Side-chain recognition at the surface of a YchJ-like protein

A glutamine in a loop of the target lies against both the second and third helices of a 90-residue minibinder, offering a side chain to pack on and a backbone to hydrogen bond with. The target is a YchJ-like middle NTF2-like domain-containing protein from Shewanella, and the sequence shown may be a single domain of it. All structures and binding effects described here are computed, not measured.

Target sequence: MPNNLKIVCPCGHKVQDPPLLYQACCERFHSNALKANSPEQLMRSRYAAFVLHLYDYLIATHHPEFLQGLTANTLAQSPETHWLSLEVMSSSSTDLDGKVEFQAWYKDDSGINAIHEISDFQCIGGQWLYTQGEQFDAIFPKRNQTCLCGSGKKFKQCCL

Starting binder sequence: MKIKITKKEAKEYIKELLKEIKKYKNDPEKRFEIGNEIAEFIEELEKLLEDDDEEYKEFIKEVIKELLYIHVYFTQGMYKSAINYAEELV

The predicted pose of the binder on its target:
């Protein structure tokens, strides 16, 4: 199947108007044309890979000592996740290590929840790799705050 | 010498795994250990697929699938999904 989808990139990085299409955004990392230059850029590209089911990219950008037996095949056999949006809350790095705090919103049979994580990253041989992270309860928007889906609508008028 | 597992034993493993997930989901070192343990158990179960009994092999494939789902949910940090799925199996 072609990965040349004419969609706004799933990574949620909206620094331009109009927002970048996938081909001009995360496809550059997924195709190995570029390497991510920061932990945040890597995190966003990995989220887009989860949305687009690019499991080889996820394995290749995960530090091998932290994989816990995951393979592209195990990811491909997993149930599909209904991803809603990525909310990057903070990031920091040195030349060799970094952290990104994010909430990756999803929906399942029990409703809306998030992976709320402070993820650790290491730069090895010029390549940023995800290692592991500490997880927290989801922090939901209040009713009158911007919705978690990225629509720009208030939460009470959208996903609440 | 491989020990065949029964349906009861598979359910008991999942019950104990569910207890560990609930207890340790916020403990990074324990999460890492649990993730590796699940992966190792799946590898041991895959050896049982060399059995001649087709009905037994289909049972083992189903157990492997169930554990793969729990493993991926858990390692992705989707603990509520892992718990809900495992609870329906036991």
């Amino acid at each position: 199947m072609p990965n040349n989808l004419k969609i706004v990139c799933p990574c949620g990085h909206k620094v331009q108007d109009p927002p970048l299409l996938y081909q001009a955004c995360c496809e550059r990392f997924h195709s190995n044309a570029l390497k991510a230059n920061s932990p945040e850029q890597l995190m966003r590209s990995r989220y887009a890979a989860f949305v687009l089911h690019l499991y080889d990219y996820l394995i290749a950008t995960h530090h091998p000592e932290f994989l816990q037996g995951l393979t592209a095949n195990t990811l491909a056999q997993s149930p599909e996740t209904h991803w809603l949006s990525l909310e990057v809350m903070s990031s920091s790095s040195t030349d060799l290590d970094g952290k990104v705090e994010f909430q990756a919103w999803y929906k399942d049979d029990s409703g809306i929840n998030a992976i709320h994580e402070i993820s650790d990253f290491q730069c090895i041989g010029g390549q940023w790799l995800y290692t592991q992270g500490e997880q927290f309860d989801a922090i939901f928007p209040k009713r009158n705050q911007t919705c978690l889906c990225g629509s720009g609508k208030k939460f009470k008028q959208c996903c609440l | 010498m491989k020990i065949k597992i029964t349906k009861k034993e598979a359910k008991e493993y999942i019950k104990e795994l569910l207890k560990e997930i609930k207890k340790y989901k916020n403990d990074p070192e324990k999460r890492f250990e649990i993730g590796n343990e699940i992966a190792e158990f799946i590898e041991e179960l895959e050896k049982l697929l060399e059995d001649d009994d087709e009905e037994y092999k289909e049972f083992i494939k189903e157990v492997i699938k169930e554990l793969l789902y729990i493993h991926v949910y858990f390692t992705q940090g989707m603990y509520k999904s892992a718990i809900n799925y495992a609870e329906e199996l036991v």

That glutamine is the target's Q68. From it, the binder's third helix runs past target T74, Q77, S78 and P79, and the following loop sets binder M78 against target Y106 and I115. Each mutant is built on the current lead, initially the starting binder, and compared with it.

The binder bearing T75->V is predicted to perform like the current lead. In the third helix, threonine packs against target Q68. Valine, of similar shape but with a methyl in place of the hydroxyl, keeps that contact and adds target L70. The hydroxyl appears dispensable, but the substitution is not kept.

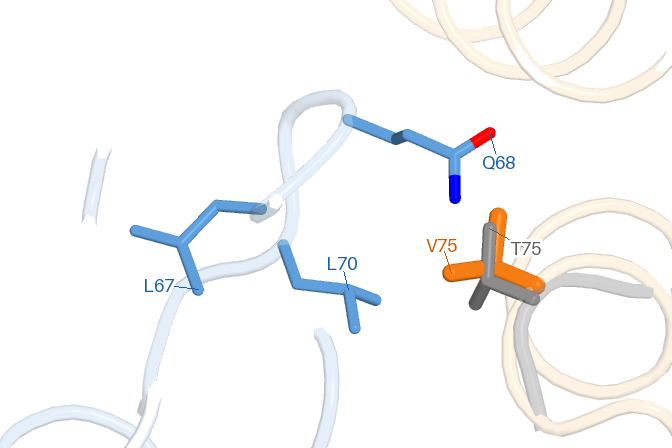
T75->V beside target L67, Q68 and L70, with the old side chain gray, the new one orange and target residues blue. Here and below, any dashes link polar atoms that lie close in one sampled model; only those that persist from model to model count as bonds in the text.

Put simply, G35->R, A39->Q and T75->S together make the modelled binder stick far less tightly. No reliable pose emerges. Binder G35 and A39, in the second helix, only graze the target loop around Q68, on which binder T75 rests. Longer side chains may crowd this close approach, though no single substitution can be blamed.

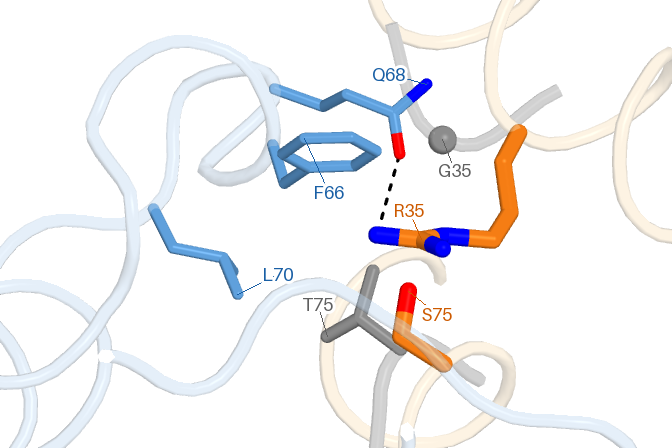
G35->R and T75->S near target F66, Q68 and L70.

The R31->M variant's predicted grip is looser than before. Arginine, in the second helix, hydrogen bonds to the backbone of target G133, whereas methionine finds no lasting partner. New hydrogen bonds appear from the binder's F32 backbone to target Q68 and from binder S81 to target Y106. The cause need not be the missing bond, since a long, greasy side chain may simply be ill suited here.

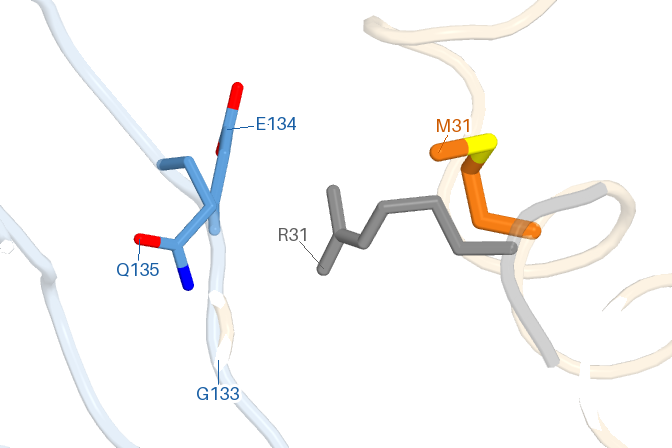
R31->M beside target G133, E134 and Q135.

If the binder is edited by F32->M, Q76->M and M78->N, it is expected to bind about as strongly. Binder M32 covers target F66 and Q68 as phenylalanine does, and binder M76 adds target W83 to the existing contact with F50. In the loop, binder N78 gives up target T81 but still packs on Y106 and I115, and hydrogen bonds to the tyrosine. The binder's G77 backbone gains a hydrogen bond to target Q135, while its S81 loses one to target D108. Gains and losses may cancel, and the set is left behind.

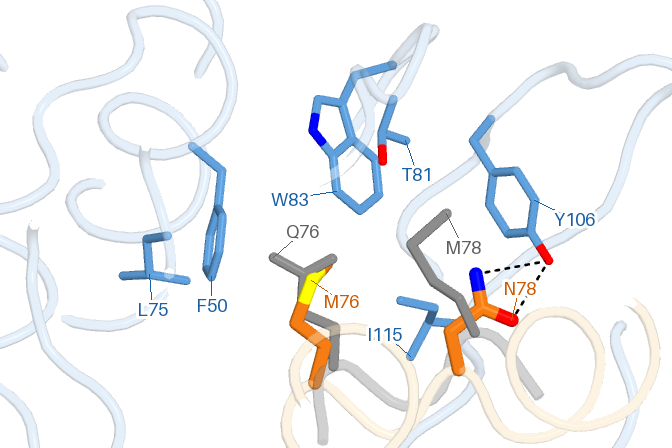
Q76->M and M78->N among target F50, L75, T81, W83, Y106 and I115.

The G77->E variant is predicted to lose much of its affinity. Glycine, in the loop after the third helix, lightly brushes target I115 and Q135, and with glutamate the complex cannot be placed with confidence. The turn may need glycine's backbone freedom, or there may be no room for a carboxylate, particularly with target E117 nearby.

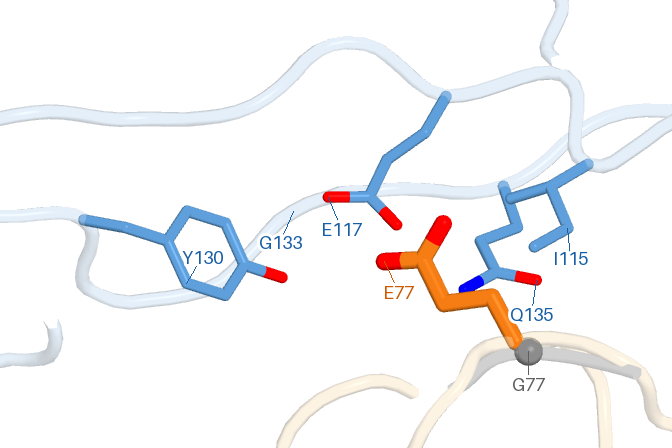
G77->E, overlaid on the earlier design's pose, with target I115, E117, Y130, G133 and Q135.

The binder bearing E50->D performs like the current lead in the predictions. Neither acid makes a persistent target contact from this part of the second helix, so shortening the side chain presumably goes unnoticed. The starting binder remains the lead.

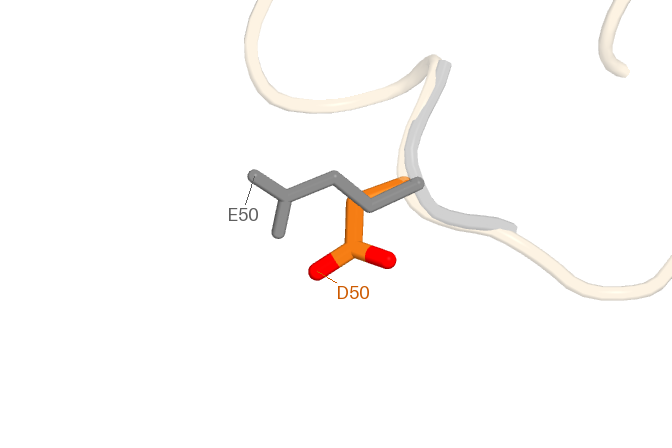
E50->D, with no target residue close enough to draw.

Put simply, N26->K is predicted to make the binder stick more tightly. Asparagine, in the loop before the second helix, scarcely reaches target Q135. The longer, positively charged lysine forms a salt bridge with target D137, which is the likely source of the gain. Binder R31 also settles against target Q135, and binder L68 against target S78. This mutant becomes the current lead.

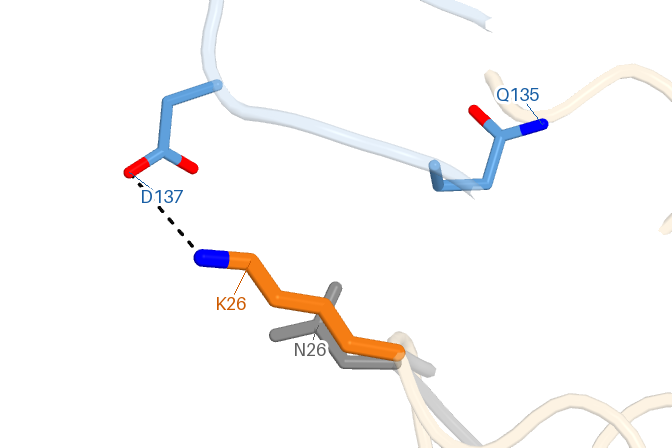
N26->K with target Q135 and D137.

The R31->A variant's computed grip is no tighter or looser than before. Alanine surrenders both the hydrogen bond to target G133 and the packing on target Q135, and only grazes target Q68. Arginine's contacts therefore seem worth little on balance, although it stays in the lead.

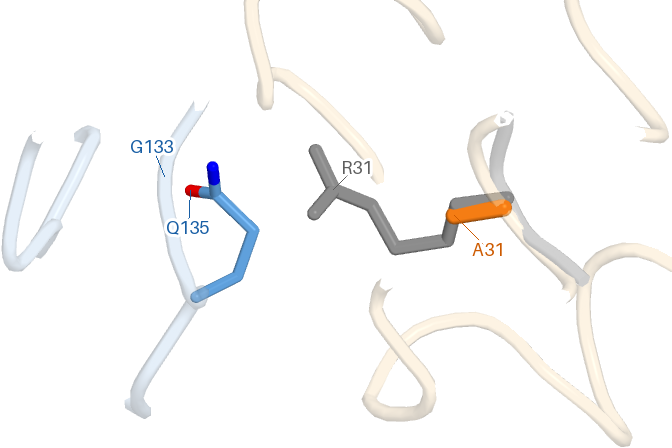
R31->A near target G133 and Q135.

If the binder is edited by R31->W, it is predicted to bind less strongly. Tryptophan packs on target Q135 but makes no hydrogen bond to G133. Since alanine lacks that bond at no cost, the better inference is that bulky hydrophobic groups, tryptophan and methionine alike, fit poorly at this polar edge.

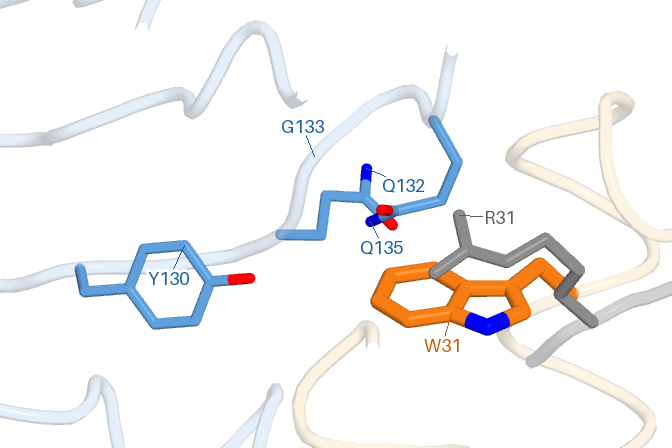
R31->W beside target Y130, Q132, G133 and Q135.

The R31->Q variant is expected to keep the affinity of the current lead. Like alanine, glutamine lets go of target G133 and Q135 and merely skims Q68. The position seems content with a small or polar residue, and arginine is retained.

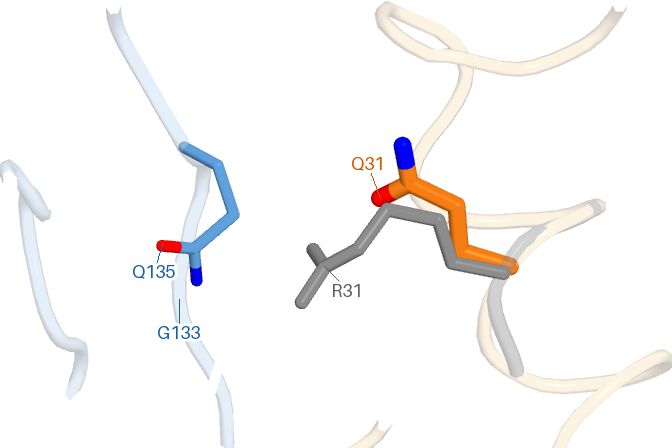
R31->Q near target G133 and Q135.

The binder bearing M78->L is predicted to underperform the current lead. Leucine holds target Y106 and I115 from the loop but no longer reaches T81. Binder R31 slips off target Q135, while binder Q76 picks up packing on target F50. Flexible methionine may fit this surface better than branched leucine. Asparagine also misses target T81 in the earlier triple mutant, but has a hydrogen bond and companion substitutions that could compensate.

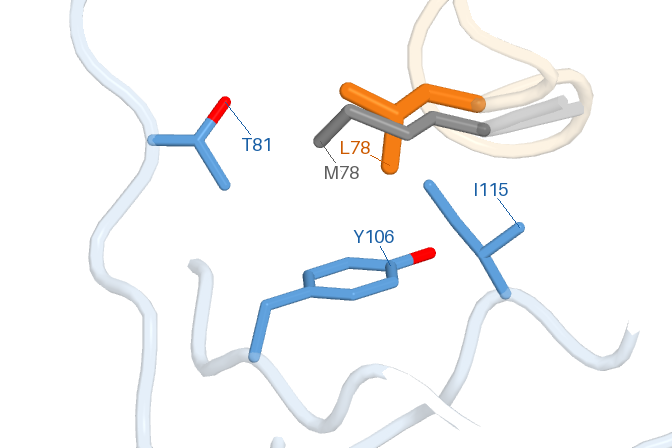
M78->L against target T81, Y106 and I115.

Put simply, Y69->K makes the binder stick less tightly in the model. Tyrosine, in the third helix, lies across target S78 and P79. Lysine touches only the proline, and neighboring binder L68 loses target S78 too. Aromatic rings stack well on proline, and a flexible, charged chain is probably a poor replacement.

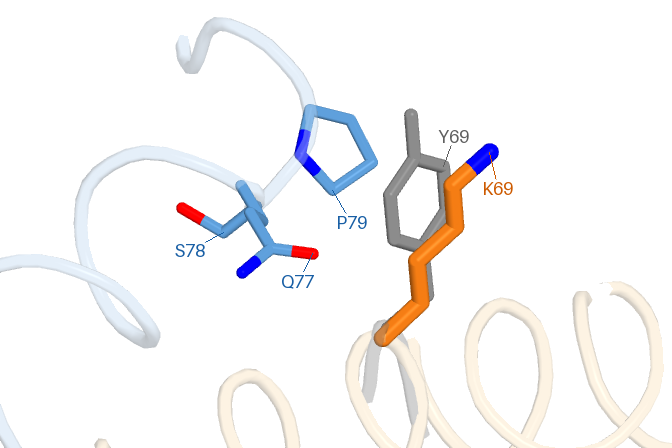
Y69->K beside target Q77, S78 and P79.

The Y79->N variant's predicted grip is tighter than before. At the start of the fourth helix, tyrosine packs on target Q135, which asparagine hardly touches. Binder Q76 gains packing on target F50, and binder R31 loses its hydrogen bond to target G133. These contacts do not readily explain the gain, though removing a large ring may let the binder seat more comfortably. The mutant, now carrying K26 and N79, becomes the current lead.

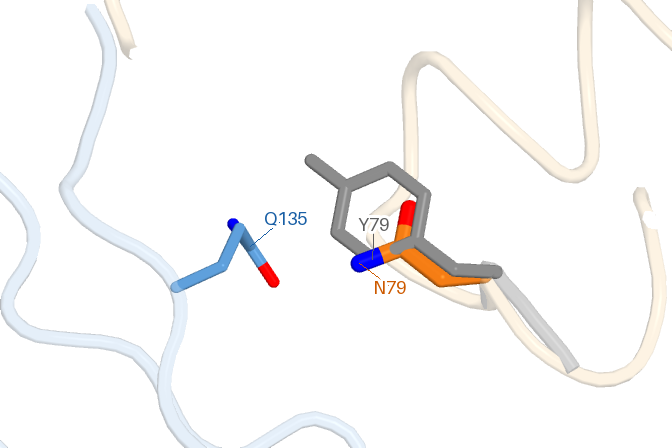
Y79->N next to target Q135.

If the binder is edited by A39->K, L68->K and Q76->N, it is expected to bind less strongly. Binder K39 packs on target Q68 and G69, which alanine only skims, and binder N76 still meets target F50. At binder position 68, however, leucine's packing on target T74, Q77 and S78 disappears. Binder N36 also leaves target Q68, while the binder's F32 backbone gains a hydrogen bond to it. The lost leucine is a plausible cause, but this mutant does not isolate it.

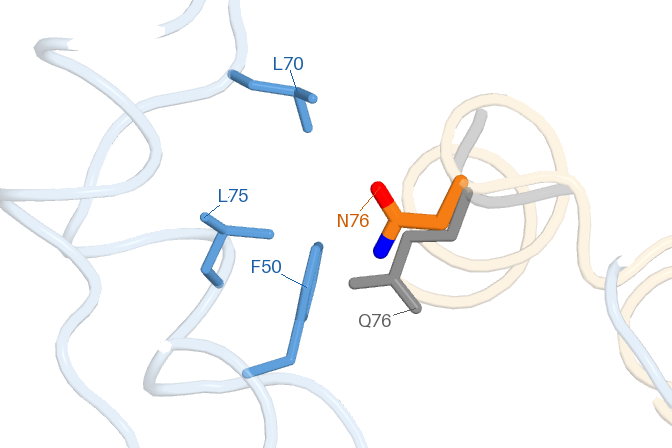
Q76->N with target F50, L70 and L75.

The variant with E37->D, Y73->R and Q76->F is predicted to keep the affinity of the current lead. Binder position 37 stays clear of the target. Binder R73 trades tyrosine's packing on target P79 for hydrogen bonds to that residue's backbone and to target T81. Binder F76 extends beyond target F50 to H62, L70 and L75, a largely nonpolar pocket. Nearby packing grows, but binder Y69 loses target S78 and binder S81 its bond to target Y106. The richer interface brings no net benefit, and the lead is unchanged.

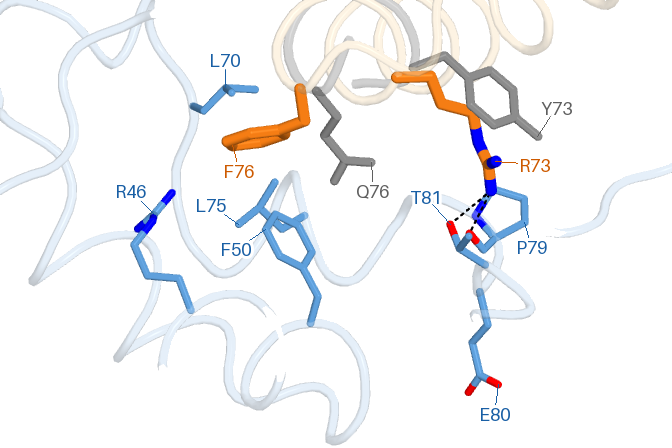
Q76->F and Y73->R among target R46, F50, L70, L75, P79, E80 and T81.

The binder bearing N36->T, T75->V and Q76->F is computed to perform like the current lead. Binder F76 again spreads over target F50, L70 and L75, and binder V75 adds target L70. In the second helix, threonine largely gives up asparagine's packing on target Q68. That loss may offset the added contacts, or filling the pocket may simply earn little. The set is not carried forward.

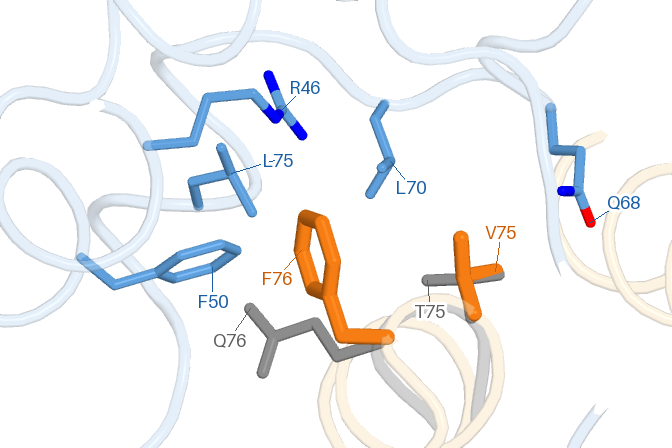
Q76->F and T75->V with target R46, F50, Q68, L70 and L75.

Put simply, V72->L, T75->V and N84->Y together are predicted to make the binder stick more tightly. In the third helix, leucine keeps valine's contact with target S78 and reaches T74 and L75, while binder V75 touches target Q68 and L70. In the fourth helix, tyrosine replaces asparagine's hydrogen bond to target S110 with packing on D109 and S110. Binder S81 now hydrogen bonds to that serine, and binder Y69 loses target S78. Because T75->V alone is neutral in the starting binder, the broader packing of binder L72 or Y84 is the likelier explanation, though their shares cannot be separated. All three enter the current lead.

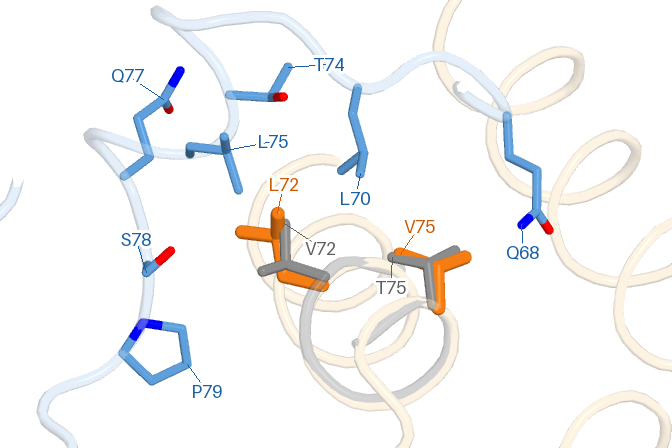
V72->L and T75->V against target Q68, L70, T74, L75, Q77, S78 and P79.

With Y73->N, M78->E and Y84->R, the predicted grip is far looser than before. No dependable binding arrangement is found. The substitutions remove side chains that pack on target P79, on T81, Y106 and I115, and on D109 and S110, respectively. A carboxylate against the target's tyrosine and isoleucine could be especially costly, but the damage can be assigned only to the set.

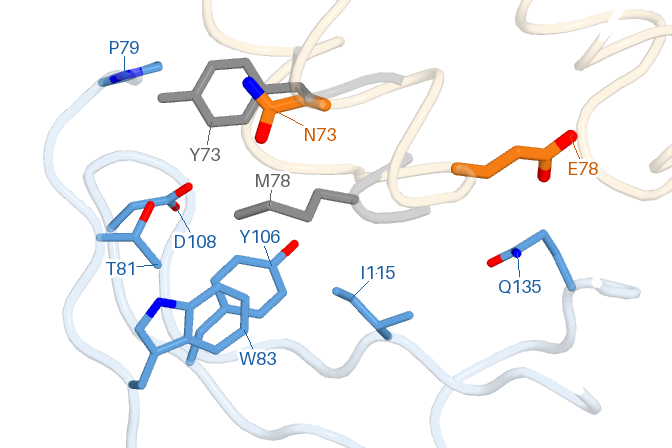
M78->E and Y73->N, overlaid on the earlier design's pose, with target P79, T81, W83, Y106, D108, I115 and Q135.

The best design overall carries N26->K, V72->L, T75->V, Y79->N and N84->Y. It is predicted to bind far better than the starting binder, through a confidently modelled interface.

Final binder sequence: MKIKITKKEAKEYIKELLKEIKKYKKDPEKRFEIGNEIAEFIEELEKLLEDDDEEYKEFIKEVIKELLYIHLYFVQGMNKSAIYYAEELV

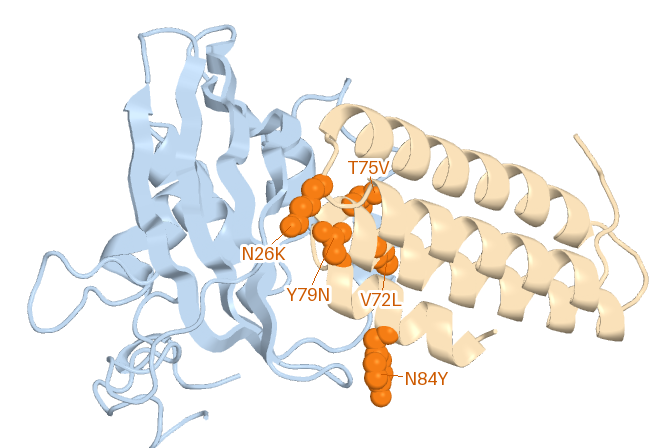
The whole final complex, with the target pale blue, the binder pale orange and side chains that differ from the start as orange spheres.

For this target, the predictions favor a third helix that lays nonpolar side chains along the stretch from target Q68 to P79, with binder L68, L72 and V75 beside the rings of Y69 and Y73. Binder H71 hydrogen bonds to the backbone of target Q68, and binder F32 and N36 pack on that residue. The following loop does best with glycine at binder position 77 and methionine at 78, over target Y106 and I115. At the margins, the favored design has lysine at 26 to pair with target D137, asparagine in place of tyrosine at 79, serine at 81 to hydrogen bond with target Y106, D108 and S110, and tyrosine at 84 against target D109 and S110.

The predictions disfavor bulky hydrophobic residues at binder position 31, lysine at 69, glutamate at 77 and leucine at 78. Combined substitutions also counsel caution with long side chains at 35 and 39, and with charges at 68 and 78. Larger nonpolar residues at 76 are tolerated beside target F50, but their extra contacts bring no predicted gain in the combinations tried.